Client: The target is the PTS sugar transporter subunit IIB from Bacillota.

Target sequence: MKTILVACGAGVASSVLINNALQELLRRNKLEAKVISCRISQIDRYLPTADMVITTAALQGSCSKPVVQGTALVTGIGAEKLERHILQLVQGDEMPL

Starting minibinder: SIRILKTIKNIIILILDFFGENEDLRNLINLTEKYIEKGIDSKEVFEDLFKRIEKALNKIKKSTPEIEQVELYKELLREARRRARNA

Backbone model:
Amino acid sequence: MKTILVACGAGVASSVLINNALQELLRRNKLEAKVISCRISQIDRYLPTADMVITTAALQGSCSKPVVQGTALVTGIGAEKLERHILQLVQGDEMPL
Amino acid sequence: SIRILKTIKNIIILILDFFGENEDLRNLINLTEKYIEKGIDSKEVFEDLFKRIEKALNKIKKSTPEIEQVELYKELLREARRRARNA
């Protein structure tokens, strides 16, 4: 089971919207993932336990885990492409063995 | 459509969550919610909201080092505007 780190601004509303959209995406695809929310400034603190990051920040420094721009989950603009990319990352190491 | 108004509201939410409270943007959320509640979704309403949000972003740009974040929101707004014109 993958762990997804959601990193937003200091307000709670966008985190809630991303979490709701993400849970619905996972449900539609019969997938499970652990979702942890944090502030953008806290990414490094939680990164060791995460398999990927979804963020609303425009610029990201170098990151050892996959990072995707999550604004499409909030706005719906370009959501289909983003959703496919998220699903690929959630399923990326699913090969049994 | 009401979907466009929800997109507009959510763009404002993103801006507020990143940059902090802003009276102009909070008022625009309230106005957009009233349009959703009343089912008012004309292209004229969409364009008015886009222009007002853009003005608020331009003011924010003058007072922040986070220029790339402002440009991200402007691009989201531009895409939403394109969708509204094509709907």

Consultant: All structures and binding effects here are computed, and only experiments could confirm them.

Client: What happens in the first trial, with arginine in place of the binder's Leu14 and phenylalanine in place of its Gln69?

Consultant: The modelled interface deteriorates sharply, and no reliable pose emerges. Leu14, in the binder's first helix, rests against target Thr56, Thr71 and Val74, a patch probably ill-suited to a charge. Gln69, in its fourth helix, hydrogen-bonds to the target backbone at Thr56 and Ala58, which a phenylalanine side chain cannot do. The starting design remains the template, our running best.

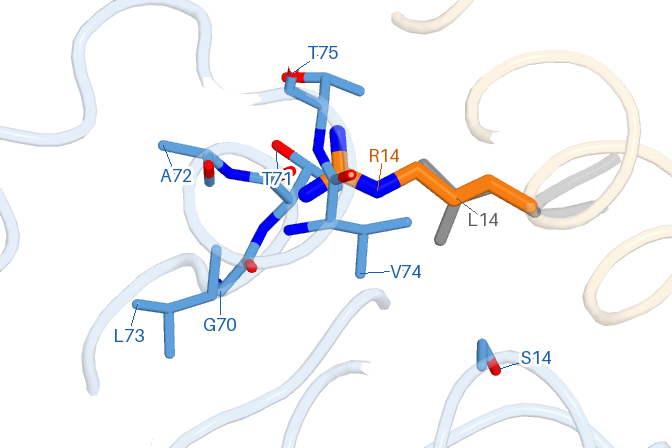
Arginine in place of Leu14, overlaid on the earlier pose near target Thr71 and Val74, with the old side chain gray, the new orange and target residues blue. These views use one predicted model apiece and draw its polar contacts as dashes; the description keeps to bonds found in a majority of the models.

Client: And glycine in place of Asn10, with asparagine in place of Gln69?

Consultant: That is far superior by the score and becomes the template. Gly10 gives up a hydrogen bond to target Val74. The shorter Asn69 still reaches target Ala57 and the Ala58 backbone, while binder Tyr73 takes over bonding to the Thr56 backbone. Smaller residues may let the helices settle better, though the two effects are inseparable.

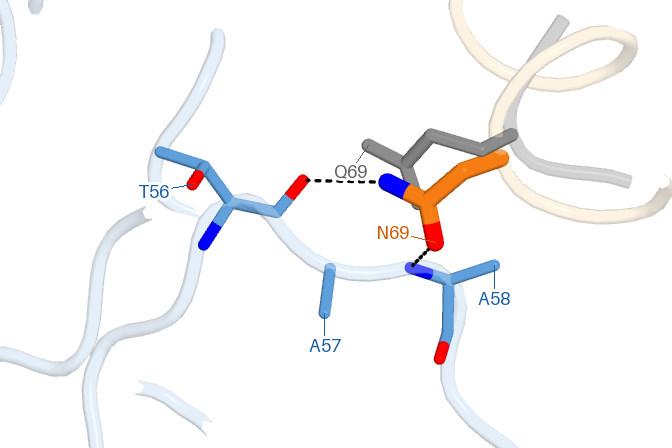
Asparagine in place of Gln69, beside target Thr56, Ala57 and Ala58.

Client: Histidine in place of Phe18, and alanine in place of Leu72?

Consultant: The modelled interaction gets much weaker. Phe18 lies against target Ile40 and Ala57, and Leu72 against target Ala58; neither replacement holds a contact. Binder Asp17 also loses hydrogen bonds, suggesting that nonpolar packing steadies its neighbors.

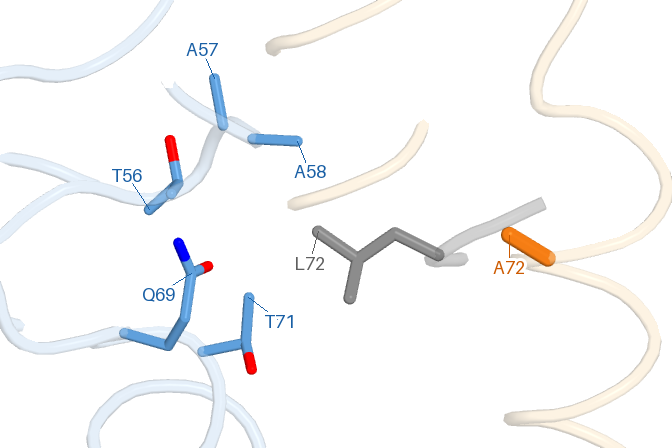
Alanine in place of Leu72, near target Ala57 and Ala58.

Client: What about alanine in place of Thr7 and tyrosine in place of Phe18?

Consultant: The score is essentially unchanged, so the template stays. Ala7 trades a hydrogen bond to the target's Thr75 backbone for packing there, still touching Ile77. Tyrosine keeps an aromatic ring on target Ile40, though it leaves Ala57.

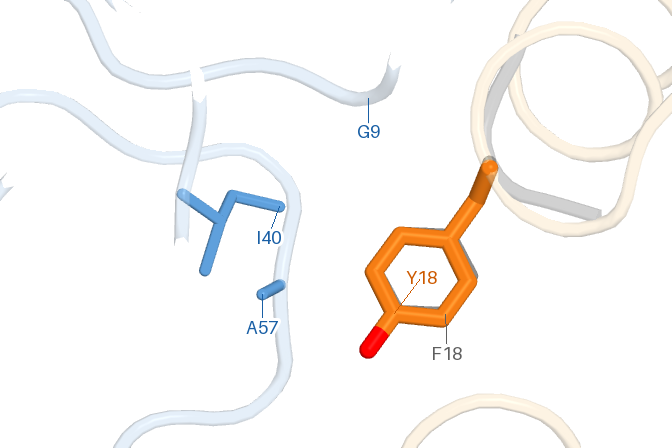
Tyrosine in place of Phe18, with target Gly9, Ile40 and Ala57.

Client: Suppose tyrosine in place of Phe18 accompanies alanine in place of Leu72.

Consultant: That is computed to be highly unfavorable. Tyr18 still meets target Ile40, but Ala72 loses leucine's contact with target Ala58. Since tyrosine was tolerated in the previous trial, the shortened side chain at 72 is the likelier cause.

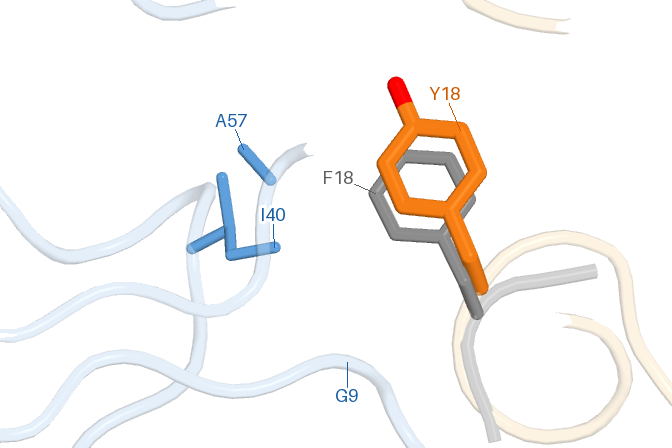
Tyrosine in place of Phe18, near target Ile40 and Ala57.

Client: Now tyrosine in place of Phe18, alanine in place of Glu68 and glutamate in place of Arg83?

Consultant: The result is far inferior by the score. Glu68's hydrogen bond to target Gln60 disappears, and binder Tyr18 and Asn69 lose their hold too. Glu83 touches target Ile77 as arginine does. Glu68 may secure this edge, but the charge reversal could also matter.

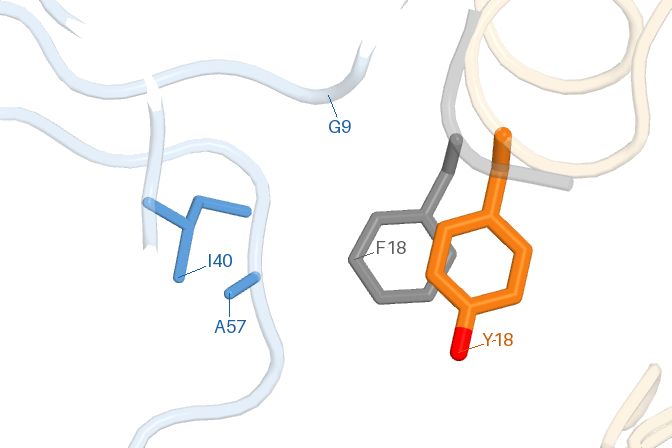
Tyrosine in place of Phe18, shown with target Gly9, Ile40 and Ala57.

Client: Phenylalanine in place of Ile13, methionine in place of Leu14 and proline in place of Arg83?

Consultant: The modelled interface deteriorates greatly. Ile13 covers target Ala13, Ser14 and Leu17, whereas phenylalanine reaches only Ala13. Methionine keeps leucine's partners. Proline may distort the fourth helix, and both it and binder Glu79 lose target Ile77.

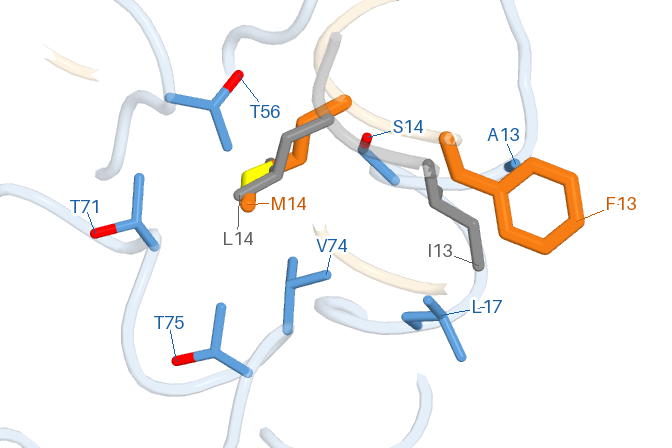
Methionine in place of Leu14 and phenylalanine in place of Ile13, near target Ala13, Leu17, Thr56 and Val74.

Client: How about leucine in place of Glu68 and isoleucine in place of Ala80?

Consultant: The modelled interaction gets weaker. Leucine touches target Gln60 but cannot hydrogen-bond to it, again hinting that glutamate's polar tip is useful. Ile80, like alanine, only grazes target Ile77, and binder Arg83 loses that contact.

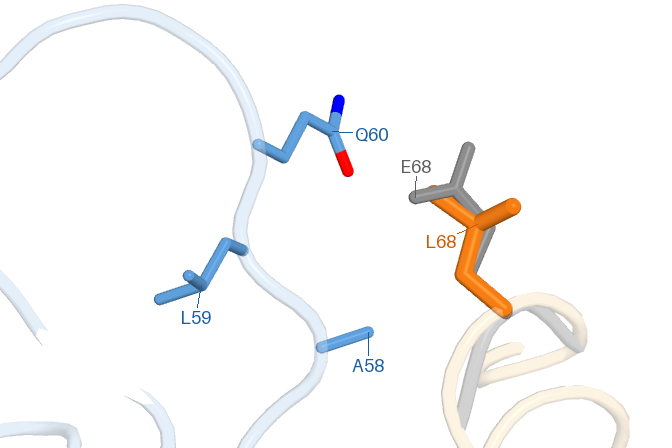
Leucine in place of Glu68, beside target Gln60.

Client: Glutamate in place of Asp17, with leucine in place of Phe18?

Consultant: The pair is computed to be unfavorable. Asp17 hydrogen-bonds to the target backbone at Ala10, Gly11, Ala13 and Ser14, and to the serine side chain. Backbone NH groups where a helix begins generally welcome a carboxylate. The longer glutamate keeps most of this but loses Gly11, while leucine only brushes target Ile40 and Ala57. Either could explain the decline.

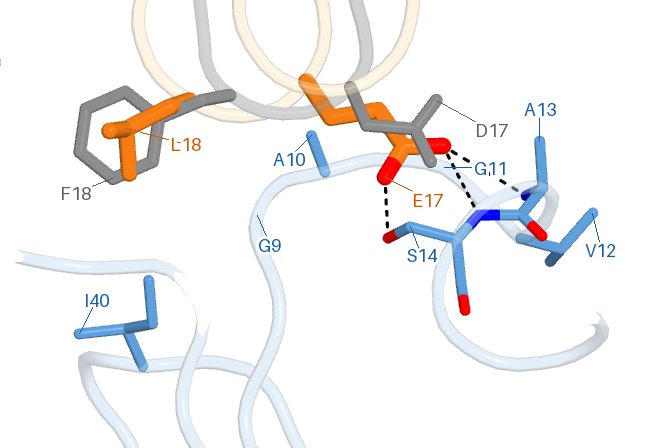
Glutamate in place of Asp17 and leucine in place of Phe18, near target Gly9 through Ser14 and Ile40.

Client: Alanine in place of Thr7, methionine in place of Lys74 and valine in place of Arg83?

Consultant: The modelled interface improves, and all three enter the template. Ala7 packs against target Thr75 and Ile77, giving up threonine's hydrogen bond. Val83 retains arginine's contact with Ile77, plausibly a good match for that nonpolar residue. Position 74 has no lasting contact before or after. No single replacement can be credited.

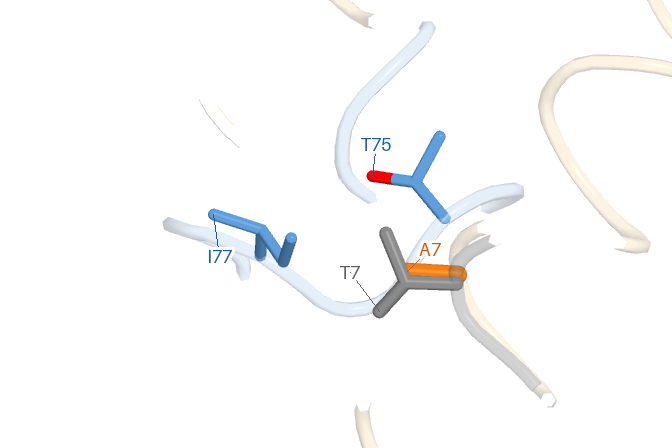
Alanine in place of Thr7, by target Thr75 and Ile77.

Client: Tryptophan in place of Ala7, lysine in place of Asp17 and leucine in place of Phe18?

Consultant: By the score this is far inferior, with no dependable pose. Lysine presumably clashes electrostatically with the target backbone that accepts aspartate. Tryptophan may crowd target Thr75 and Ile77, and leucine removes the ring from target Ile40.

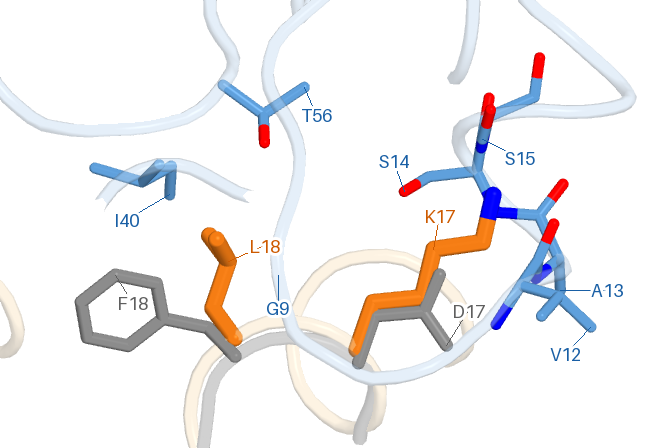
Lysine in place of Asp17 and leucine in place of Phe18, overlaid on the earlier pose near target Ala13, Ser14 and Ile40.

Client: Tyrosine in place of Phe18, and valine in place of Leu76?

Consultant: The modelled interaction holds level, and the template stands. Tyrosine adds target Ala57 to the Ile40 contact, while valine still reaches target Thr71, so a smaller nonpolar residue seems adequate there.

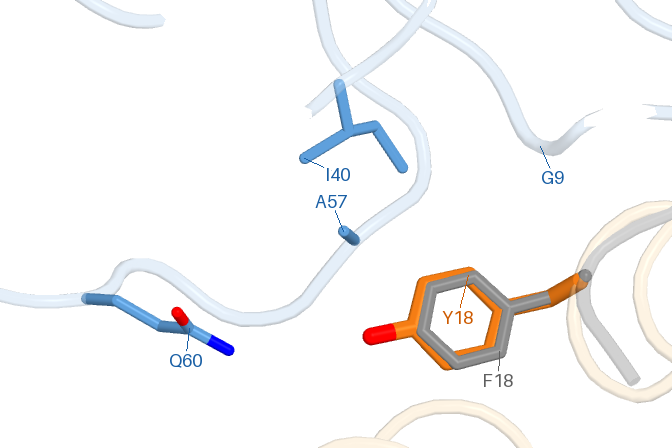
Tyrosine in place of Phe18, with target Ile40, Ala57 and Gln60.

Client: Arginine in place of Glu71, with valine in place of Leu76?

Consultant: This is computed to be neutral and is not kept. Neither residue at binder position 71 engages the target, and valine preserves the contact with target Thr71. Binder Glu68 loses target Gln60 without evident cost, so that bond seems dispensable here.

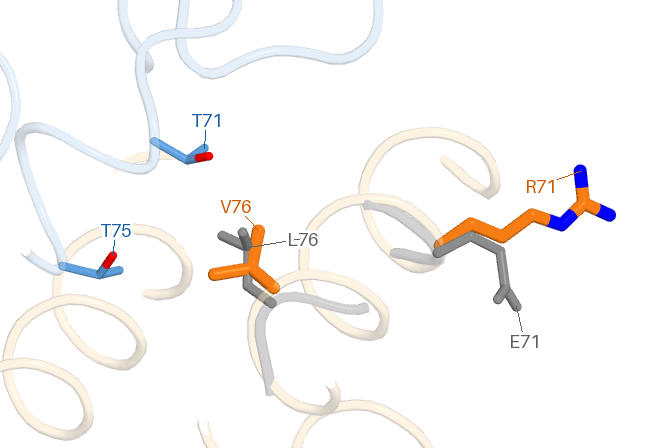
Valine in place of Leu76 and arginine in place of Glu71, with target Thr71 and Thr75.

Client: Arginine in place of Lys6 and tyrosine in place of Phe18?

Consultant: The score barely moves, leaving the template as it is. Both positive side chains merely skim target Thr75, and both rings sit on target Ile40.

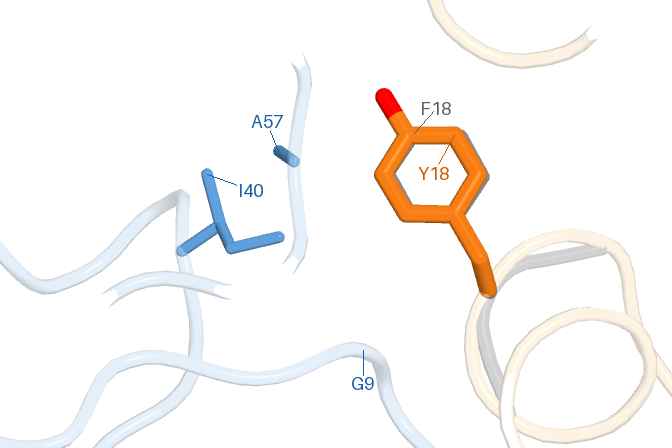
Tyrosine in place of Phe18, beside target Gly9, Ile40 and Ala57.

Client: Tyrosine in place of Phe18, glutamine in place of Ala56 and glutamate in place of Ser63?

Consultant: The modelled interface is about as good, so nothing carries forward. Tyrosine maintains the contact with target Ile40. Positions 56 and 63, in the binder's third helix, make no stable target contact either way.

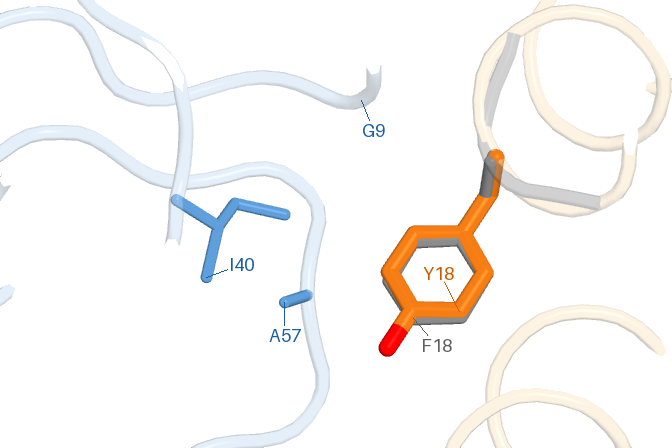
Tyrosine in place of Phe18, close to target Ile40 and Ala57.

Client: Lysine in place of Gly10, proline in place of Tyr73 and valine in place of Ala80?

Consultant: The modelled interaction gets far weaker. Proline removes Tyr73's hydrogen bond to the target's Thr56 backbone and may bend the helix. Lysine, like glycine, only grazes the target, while Val80 gains packing on target Thr75 and Ile77. Binder Ile13 and Asp17 lose contacts, suggesting a shifted first helix.

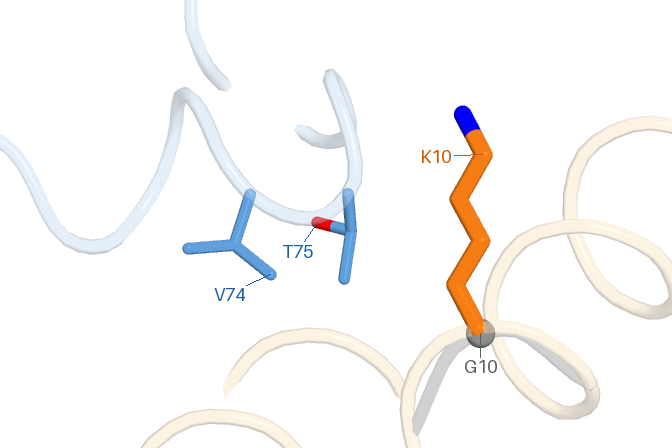
Lysine in place of Gly10 near target Val74 and Thr75, with the old binder overlaid on the new pose.

Client: Methionine in place of Leu14, phenylalanine in place of Leu72 and histidine in place of Leu76?

Consultant: The design is inferior by the score. Methionine keeps leucine's partners, Phe72 spreads beyond target Ala57 and Gln69 onto Thr56, Ala58 and Thr71, and His76 adds a hydrogen bond to target Thr71. Binder Glu68 and Asn69 lose some packing, but the contacts do not clearly explain the decline.

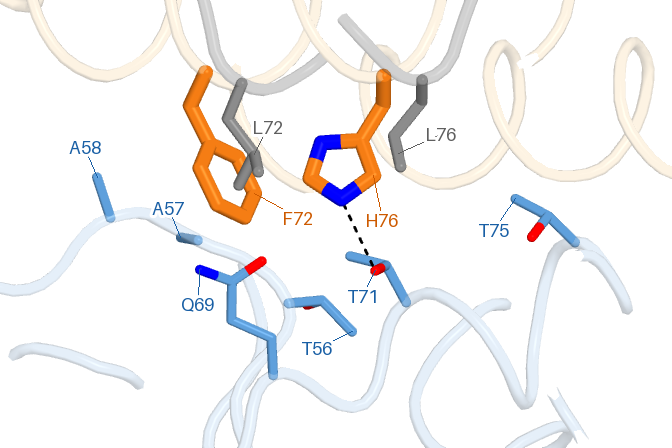
Phenylalanine in place of Leu72 and histidine in place of Leu76, near target Ala57, Gln69 and Thr71.

Client: Which design is best overall?

Consultant: The template carrying Ala7, Gly10, Asn69, Met74 and Val83. It is far superior to the start by the score, with a confidently predicted interface.

Final sequence: SIRILKAIKGIIILILDFFGENEDLRNLINLTEKYIEKGIDSKEVFEDLFKRIEKALNKIKKSTPEIENVELYMELLREARRVARNA

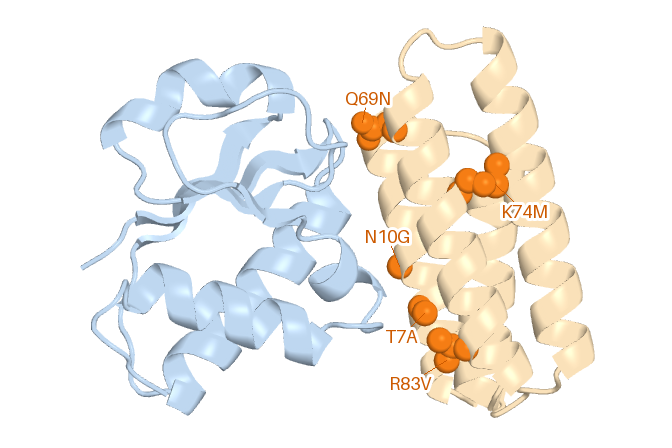
The final complex, with the target pale blue, the binder pale orange and side chains differing from the start as orange spheres.

Client: What does this target want from a binder?

Consultant: On the binder's first helix, the predictions favor aspartate at 17 for the target's Ala10 to Ser14 stretch, isoleucine at 13, leucine at 14, and phenylalanine or tyrosine at 18 against target Ile40, with small residues at 7 and 10. On the fourth, they favor Asn69 and Tyr73 bonding to the target backbone, leucine at 72, leucine or valine at 76, and possibly Glu68 beside target Gln60. Ala7, Glu79 and Val83 meet target Ile77.

Because replacements came in groups, the cautions are inferences: avoid positive charge at 14 or 17, alanine at 72, leucine or histidine at 18, and proline in the fourth helix. Extra contacts alone do not ensure stronger predicted binding.